A binder for the bacterial toxin Y4kP has to cover a chemically mixed site. Leucines and valines on the target's helices offer greasy surface, but arginines and glutamates lie among them, and a neighbouring strand presents backbone groups and a tryptophan. The problem is to bury the hydrocarbon without leaving polar groups stranded. All structures and effects on binding here come from a prediction model, so they are plausible guesses, not measurements.

Target: MKIVWSRKALGDLSAIRAYIARDNPAAARRMVLHLVETLETTLPGAPHIGRPGRIFGTREFVVTGTPYLVPYRVQNETIHLLRLYHGARRWPDAL

Starting minibinder: QNSEILRQLLEFMFDAGNFKSTIIERTVMQYGGISEENARILARIIKRGEAKTVEEFLAIVEKYQ

Predicted complex (target, then binder):
Amino acid sequence: MKIVWSRKALGDLSAIRAYIARDNPAAARRMVLHLVETLETTLPGAPHIGRPGRIFGTREFVVTGTPYLVPYRVQNETIHLLRLYHGARRWPDAL
Amino acid sequence: QNSEILRQLLEFMFDAGNFKSTIIERTVMQYGGISEENARILARIIKRGEAKTVEEFLAIVEKYQ
Repeated sequence: MKIVWSRKALGDLSAIRAYIARDNPAAARRMVLHLVETLETTLPGAPHIGRPGRIFGTREFVVTGTPYLVPYRVQNETIHLLRLYHGARRWPDAL
Repeated sequence: QNSEILRQLLEFMFDAGNFKSTIIERTVMQYGGISEENARILARIIKRGEAKTVEEFLAIVEKYQ
């Protein structure tokens, strides 16, 4: 199944990289690699692996070994990555 | 829009390094309009370090579109 990155999800990934890189640029590179590869290798083969999301019609996938949660939507055999949130942070009511 | 998403994903790939060939291939196919055969060639260019920057790589991608 195909994955599509939304602009907001790419922005969140960039913010995650920048946040980590302030203290540890090498860890930021490793986190970005891990987040992208885990999403791209997991969701296409198991699009319903995420729990039902806080927002109707979405699912949420927690990336293994990280605090990051990925809201996504499955429509027309396509996985839409909506956001990347830190699991301990409060999110808005809408994505 | 596809070209902007392609550039952003490539920026992550060049910065982080070590992405799997299959992820690079799918990215250029999906956002760059590249055939499967040519996607394998482009992934090798990244993996071998034959393009030093995203700009240099995008110029190469254009030749395969």

The binder's first helix lays I5, Q8, L9 and F12 over the target patch around L10 and L13. A loop places F19 against target L33, V36 and E37, and the second helix reaches target E40 and the strand. Each variant swaps binder residues in the parent sequence, meaning the best design so far, and is compared with it.

## Variant 1: position 30

Q30->H gives a poorer predicted binder. In the second helix, Q30 rests against target K2 and hydrogen bonds to the backbone of target I3. Histidine keeps neither contact and touches target V4 instead. The shorter, stiffer side chain probably cannot reach the same backbone partner from this pose.

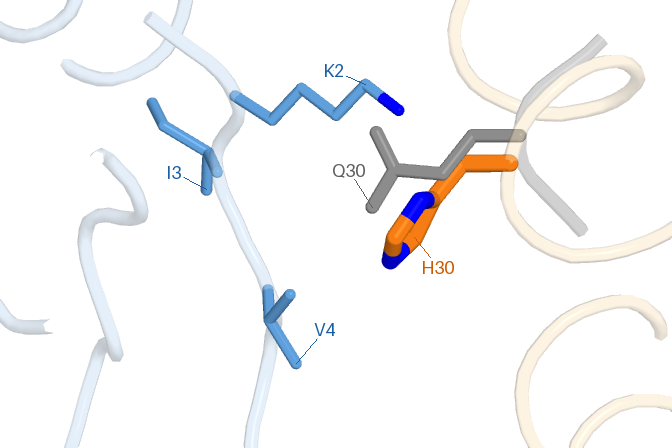
Q30->H beside target K2, I3 and V4, with the old side chain gray, the new one orange and target residues blue. Only one of the repeated predictions is pictured each time, with dashes for its possible hydrogen bonds; the text follows the consensus of the predictions, so the two can differ.

## Variant 2: positions 23 and 30

I23->L/Q30->H is predicted to impair binding severely. L23, in the second helix, adds target V36 to isoleucine's contacts with E37 and E40, while H30 again lacks the backbone hydrogen bond. Binder A16 gains target L33, but the loop suffers: F19 leaves target V36 and E37, and K20 stops packing on E37. Since H30 alone costs less, leucine probably adds to the damage.

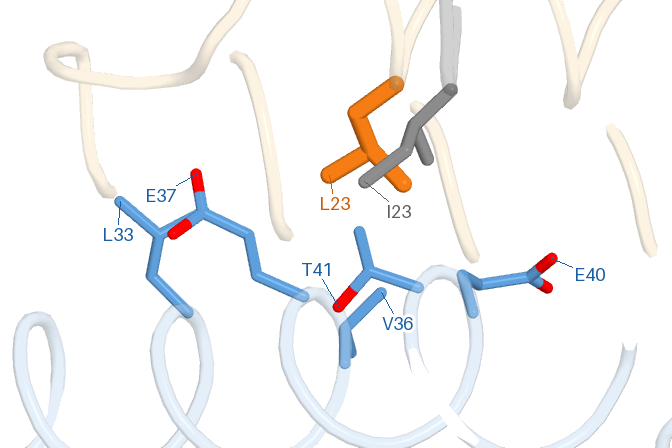
I23->L with target L33, V36, E37, E40 and T41.

## Variant 3: position 8

With Q8->F, the variant is a much poorer predicted binder. Glutamine and phenylalanine both lie against target L10 from the first helix. An aromatic ring seems a natural partner for leucine, yet it finds no additional neighbour, and the contacts do not explain so large a penalty.

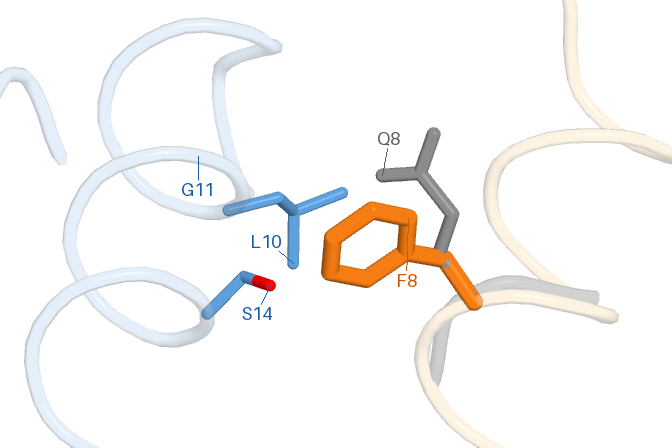
Q8->F near target L10, G11 and S14.

## Variant 4: position 18

N18->W greatly impairs predicted binding. The loop asparagine only grazes target L33 and E37, and with tryptophan the model cannot place the binder reliably. Asparagine often supports tight turns, so the bulky replacement may upset the loop or crowd the target.

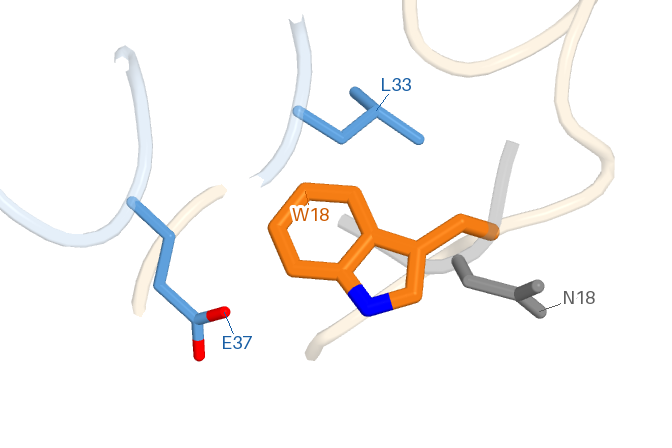
N18->W with target L33 and E37.

## Variant 5: positions 5 and 8

I5->T/Q8->F is a poorer predicted binder. Both first-helix positions touch target L10 before and after, although threonine offers less hydrocarbon than isoleucine. The loss is milder than with F8 alone, so the smaller neighbour may help accommodate the ring, but the contacts show no such difference.

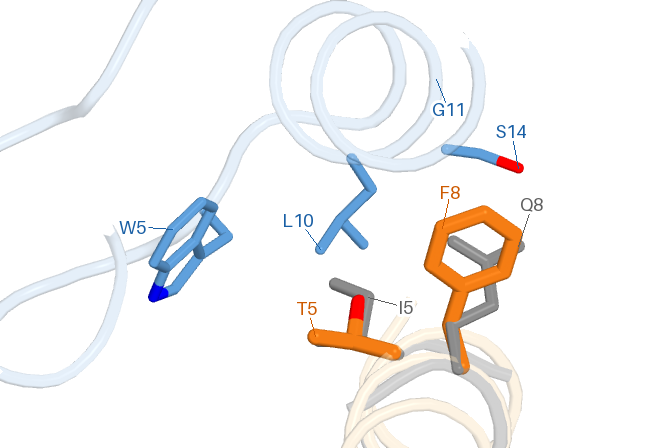
I5->T/Q8->F near target W5, L10, G11 and S14.

## Variant 6: positions 23 and 26

Predicted binding is heavily impaired by I23->L/R26->A. In the parent sequence, I23 lies on target E37 and E40, while R26 holds E40 through both a salt bridge and a hydrogen bond to its backbone. Alanine can form neither link. No dependable pose emerges, and the blame cannot be divided between the swaps.

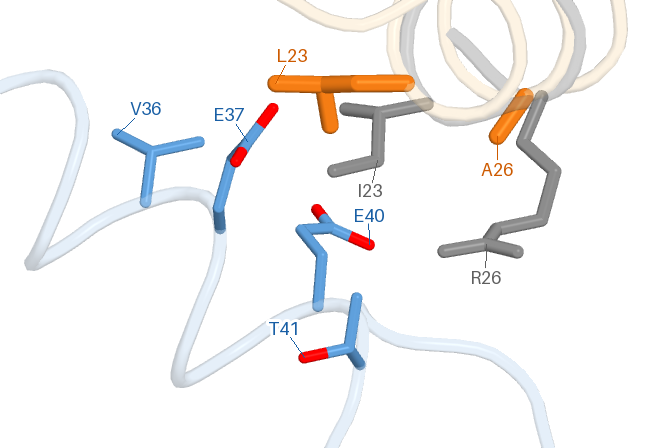
I23->L/R26->A laid onto the earlier design's pose, with target V36, E37, E40 and T41.

## Variant 7: position 12

F12->I is predicted to impair binding. From the first helix, the phenylalanine spans target L13, S14, R17 and V32, whereas isoleucine reaches only L13. Both are hydrophobic, so the likely difference is reach and shape: a broad ring covers surface that a short, branched side chain leaves open.

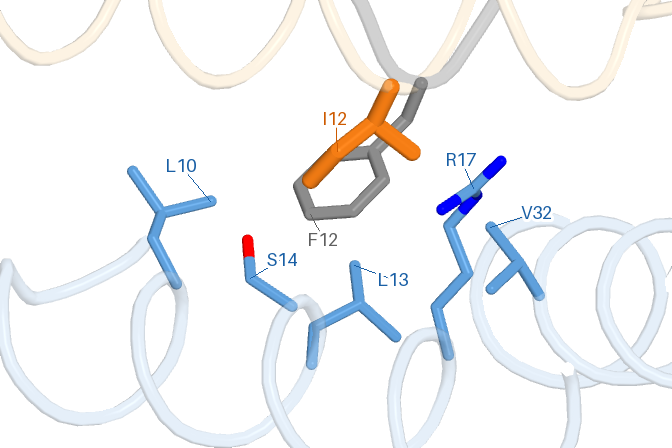
F12->I among target L10, L13, S14, R17 and V32.

## Variant 8: positions 1 and 19

Q1->M/F19->L makes a far poorer predicted binder. The terminal Q1 merely brushes target R7, while F19 covers target L33, V36 and E37. The variant has no trustworthy pose. Losing the ring is the more plausible cause, though the pair does not isolate it.

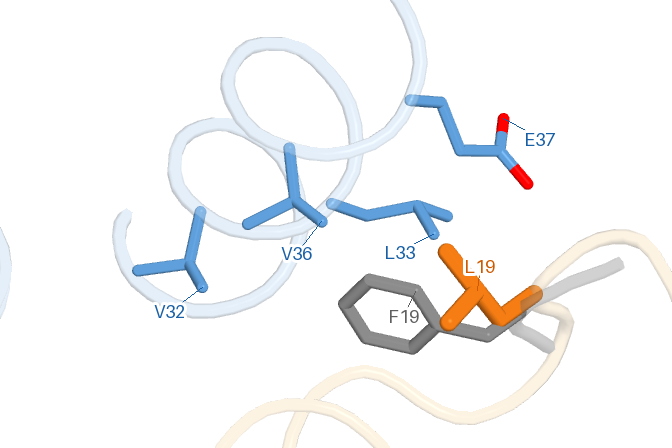
F19->L with target V32, L33, V36 and E37.

## Variant 9: positions 8 and 30

Combining Q8->F/Q30->H is predicted to impair binding sharply. The glutamines it removes touch separate regions of the target, L10 on a helix and K2 and I3 by the strand. Each swap is unfavourable alone, and together they leave the binder's placement uncertain.

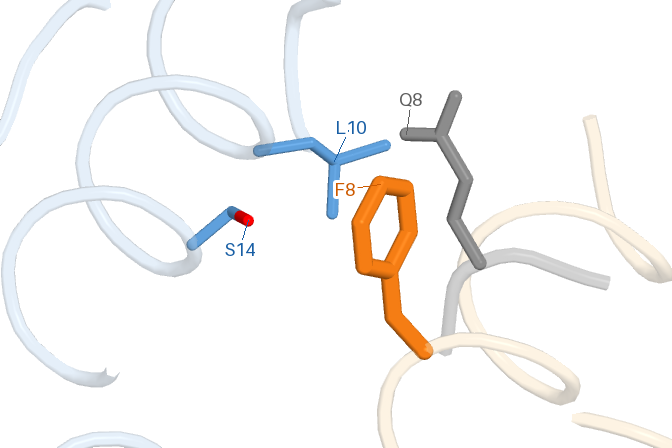
Q8->F with target L10 and S14.

## Variant 10: positions 8 and 12

Q8->F/F12->I yields a much poorer predicted binder. The pose shifts, and F8 takes over the old F12 site on target L13, S14, R17 and V32 while retaining L10. I12 moves to target R17, R29 and V32.

Binder L9 trades target W5 and L10 for V36, and D15 stops packing on target R29. New contacts from I5 to target W5 and from Y31 to target E40 do not compensate. The site appears to attract a ring, even one supplied from a helical turn away at the expense of the overall fit.

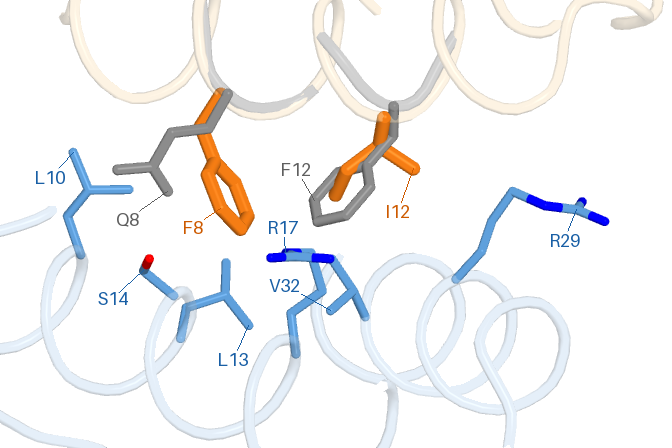
Q8->F/F12->I with target L10, L13, S14, R17, R29 and V32, the old binder laid onto the new pose.

## Variant 11: positions 4 and 17

E4->Q/G17->L leaves predicted binding essentially unchanged. In the first helix, E4's salt bridge with target R7 becomes a hydrogen bond from glutamine. In the loop, G17 skims target L33, and leucine finds no lasting partner. Unless the effects cancel, that charge pair contributes little. The parent sequence is retained.

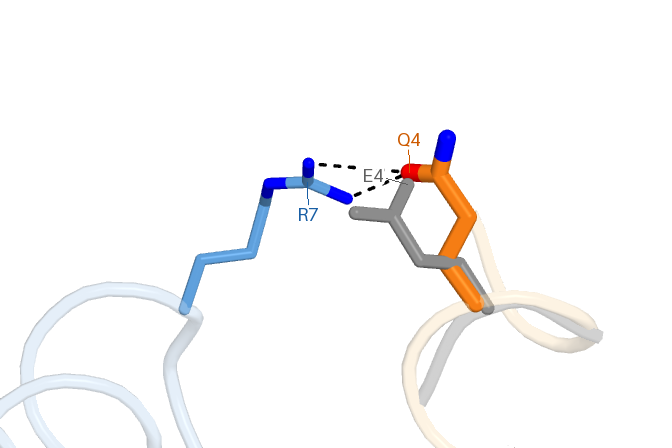
E4->Q beside target R7.

## Variant 12: positions 15 and 19

D15->T/F19->Y is predicted to impair binding greatly. D15, in the first helix, forms a salt bridge with target R17 and lies against target R29. Threonine removes that charge, while tyrosine adds a hydroxyl to a ring facing target L33 and V36. Either could be costly, and there is no reliable pose to help decide.

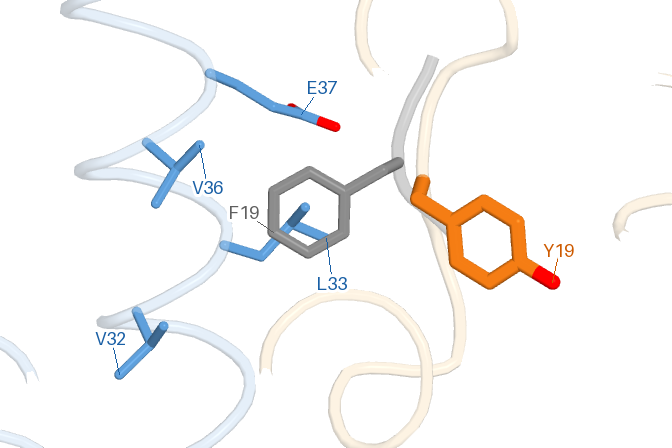
F19->Y with target V32, L33, V36 and E37.

## Variant 13: positions 13 and 31

M13->I/Y31->H is a better predicted binder. M13, in the first helix, has no consistent target contact, but isoleucine sits against target L33. In the second helix, Y31's hydrogen bond to the backbone of target W5 gives way to a histidine that packs on target I3 and hydrogen bonds to E40.

The surrounding contacts adjust too. Binder I5 moves from target L10 to W5, L9 gains target V36, and A16 gains target L33. F19 loses target V36, and the salt bridge from E4 to target R7 disappears. Fuller hydrophobic cover and a polar partner for E40 could both help, so neither swap gets sole credit. Both are carried into the new parent sequence.

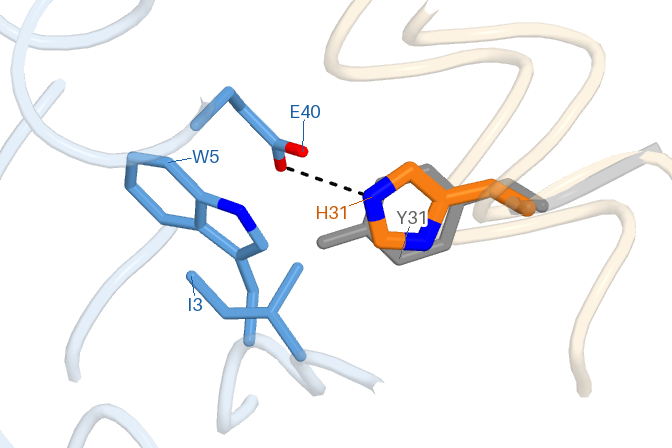
Y31->H with target I3, W5 and E40, the old binder laid onto the new pose.

## Variant 14: position 30

Q30->H is predicted to improve binding. In this parent sequence, Q30 only packs on target I3, having already lost its backbone hydrogen bond. Histidine keeps I3, adds target P44 and hydrogen bonds to target E40.

This is the swap that fared poorly in variant 1. It probably succeeds now because there is no bond to sacrifice and the ring can reach a carboxylate. A swap's value depends on its surroundings. H30 joins the parent sequence.

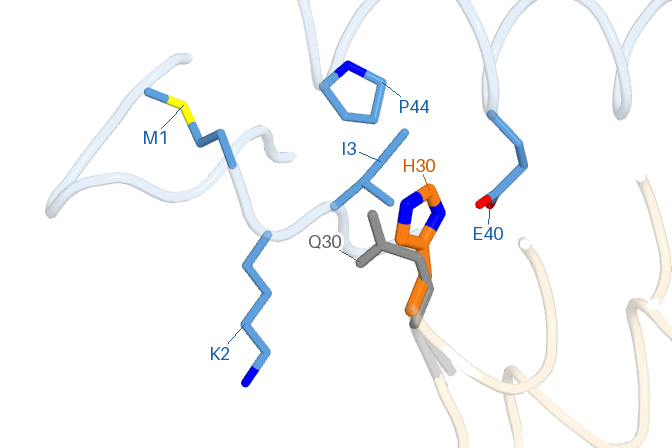
Q30->H among target M1, K2, I3, E40 and P44.

## Variant 15: positions 8 and 23

Q8->F/I23->L produces a far poorer predicted binder. F8 touches target L10, as glutamine does. I23 now lies on target V36 and E37, of which leucine keeps only E37. Binder L9 also loses target L10, and I13 loses target L33, so hydrophobic cover thins on both target helices.

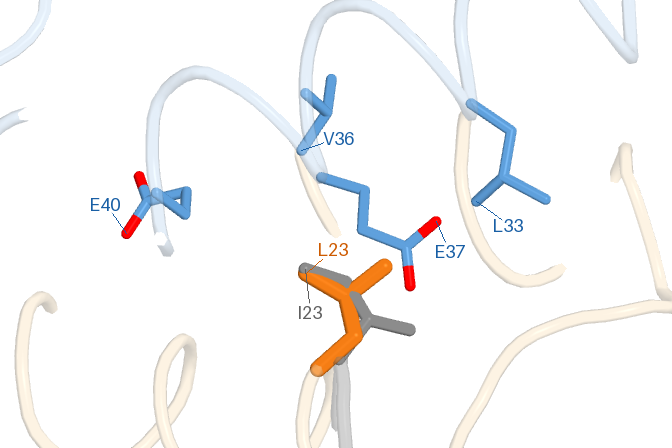
I23->L with target L33, V36, E37 and E40.

## Variant 16: position 8

On its own, Q8->F impairs predicted binding. The ring takes glutamine's place against target L10, and binder L9 loses its contact with that leucine. The extra bulk may hold the helix away, although variant 3 is penalised without losing this contact.

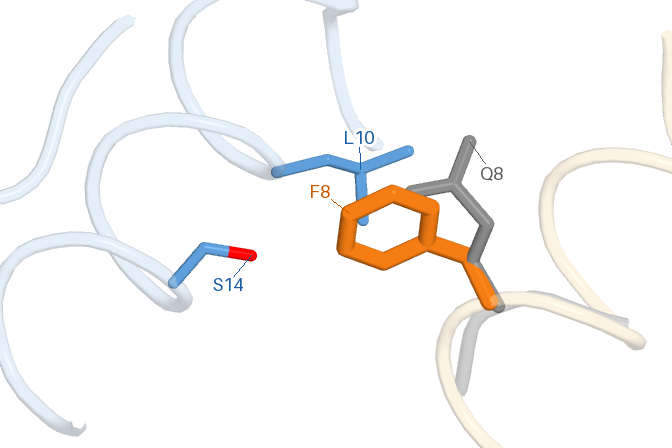
Q8->F beside target L10 and S14.

## Variant 17: positions 8 and 12

The pair Q8->F/F12->I is a much poorer predicted binder. F8 extends from target L10 to L13 and S14, while I12 gives up those last two and lies on target R17, V32 and L33. Binder L9 and I13 lose target L10 and L33, respectively. Dividing F12's site between two residues seems a poor substitute for one well-placed ring.

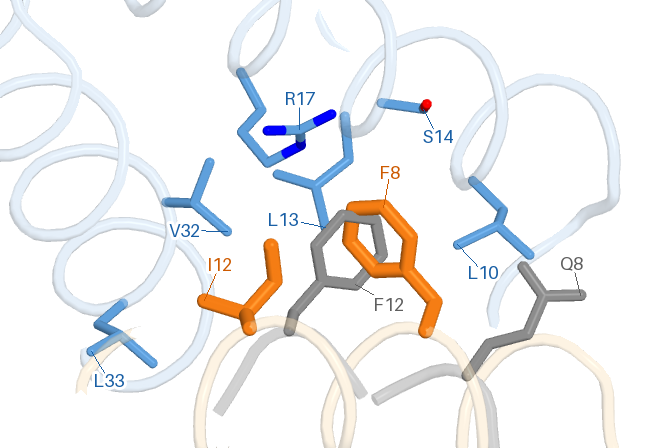
Q8->F/F12->I among target L10, L13, S14, R17, V32 and L33.

## Variant 18: position 23

I23->L alone is predicted to impair binding severely. Leucine keeps target E37 but exchanges V36 for E40, and binder I13 loses target L33. The two side chains are isomers, so shape is the likely issue. Isoleucine branches closer to the backbone, and every variant carrying L23 either loses hydrophobic contacts elsewhere or lacks a reliable pose.

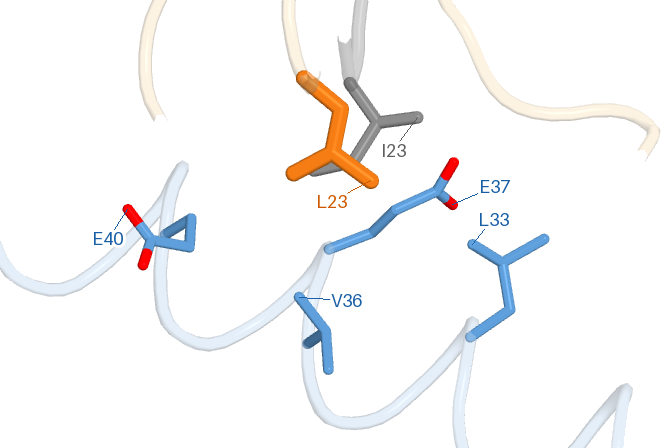
I23->L near target L33, V36, E37 and E40.

## Variant 19: position 19

F19->E leads to a far poorer predicted binder. The loop phenylalanine covers target L33, whereas glutamate makes no persistent contact. Binder K20 gains a salt bridge with target E37, but L9 loses target L10. A carboxylate is ill suited to covering leucine, and the new charge pair apparently cannot repay the lost packing.

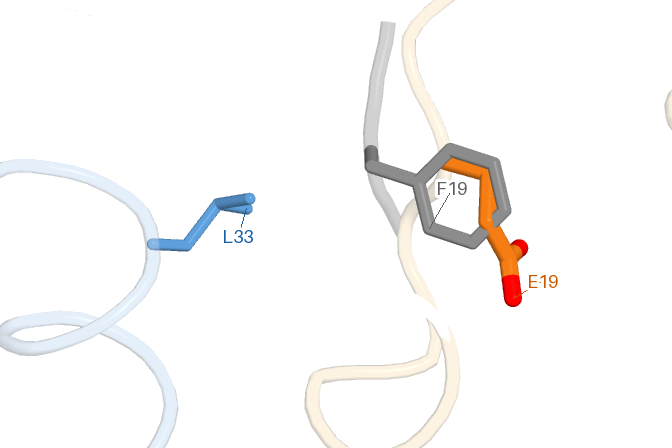
F19->E beside target L33.

## What the target asks of a binder

The best design is variant 14, carrying M13->I/Q30->H/Y31->H. It is a far better predicted binder than the starting design, and its interface is modelled with confidence.

Final sequence: QNSEILRQLLEFIFDAGNFKSTIIERTVMHHGGISEENARILARIIKRGEAKTVEEFLAIVEKYQ

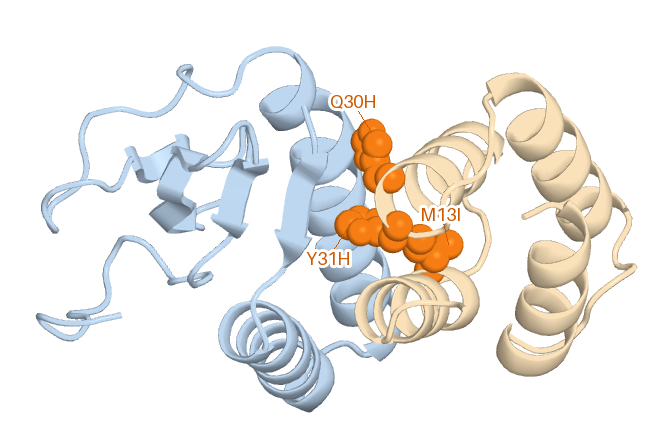
The final complex, with the target pale blue, the binder pale orange and side chains that differ from the start as orange spheres.

The predictions favor a hydrophobic centre with carefully matched shapes. Binder F12 spreads its ring over target L13, S14, R17 and V32. I5 and L9 cover target W5, with L9 also reaching L10 and V36. I13, A16 and F19 surround target L33, and the branched I23 sits on target V36 and E37.

Around that centre, the models favor polar partners. Binder D15 pairs with target R17, and histidines at 30 and 31 pack on target I3 while hydrogen bonding to E40. The benefit of H30 appears only with I13 and H31 already present. D15 and R26, which ends up against target T41, are sensible to keep, though neither is tested alone.

The predictions argue against phenylalanine at binder position 8, isoleucine at 12, tryptophan at 18 and leucine at 23. Every variant that replaces F19 also fares much worse, although only glutamate is tried by itself. On this target, they favor side chains that fit without disturbing their neighbours' contacts over those that simply add hydrophobic bulk.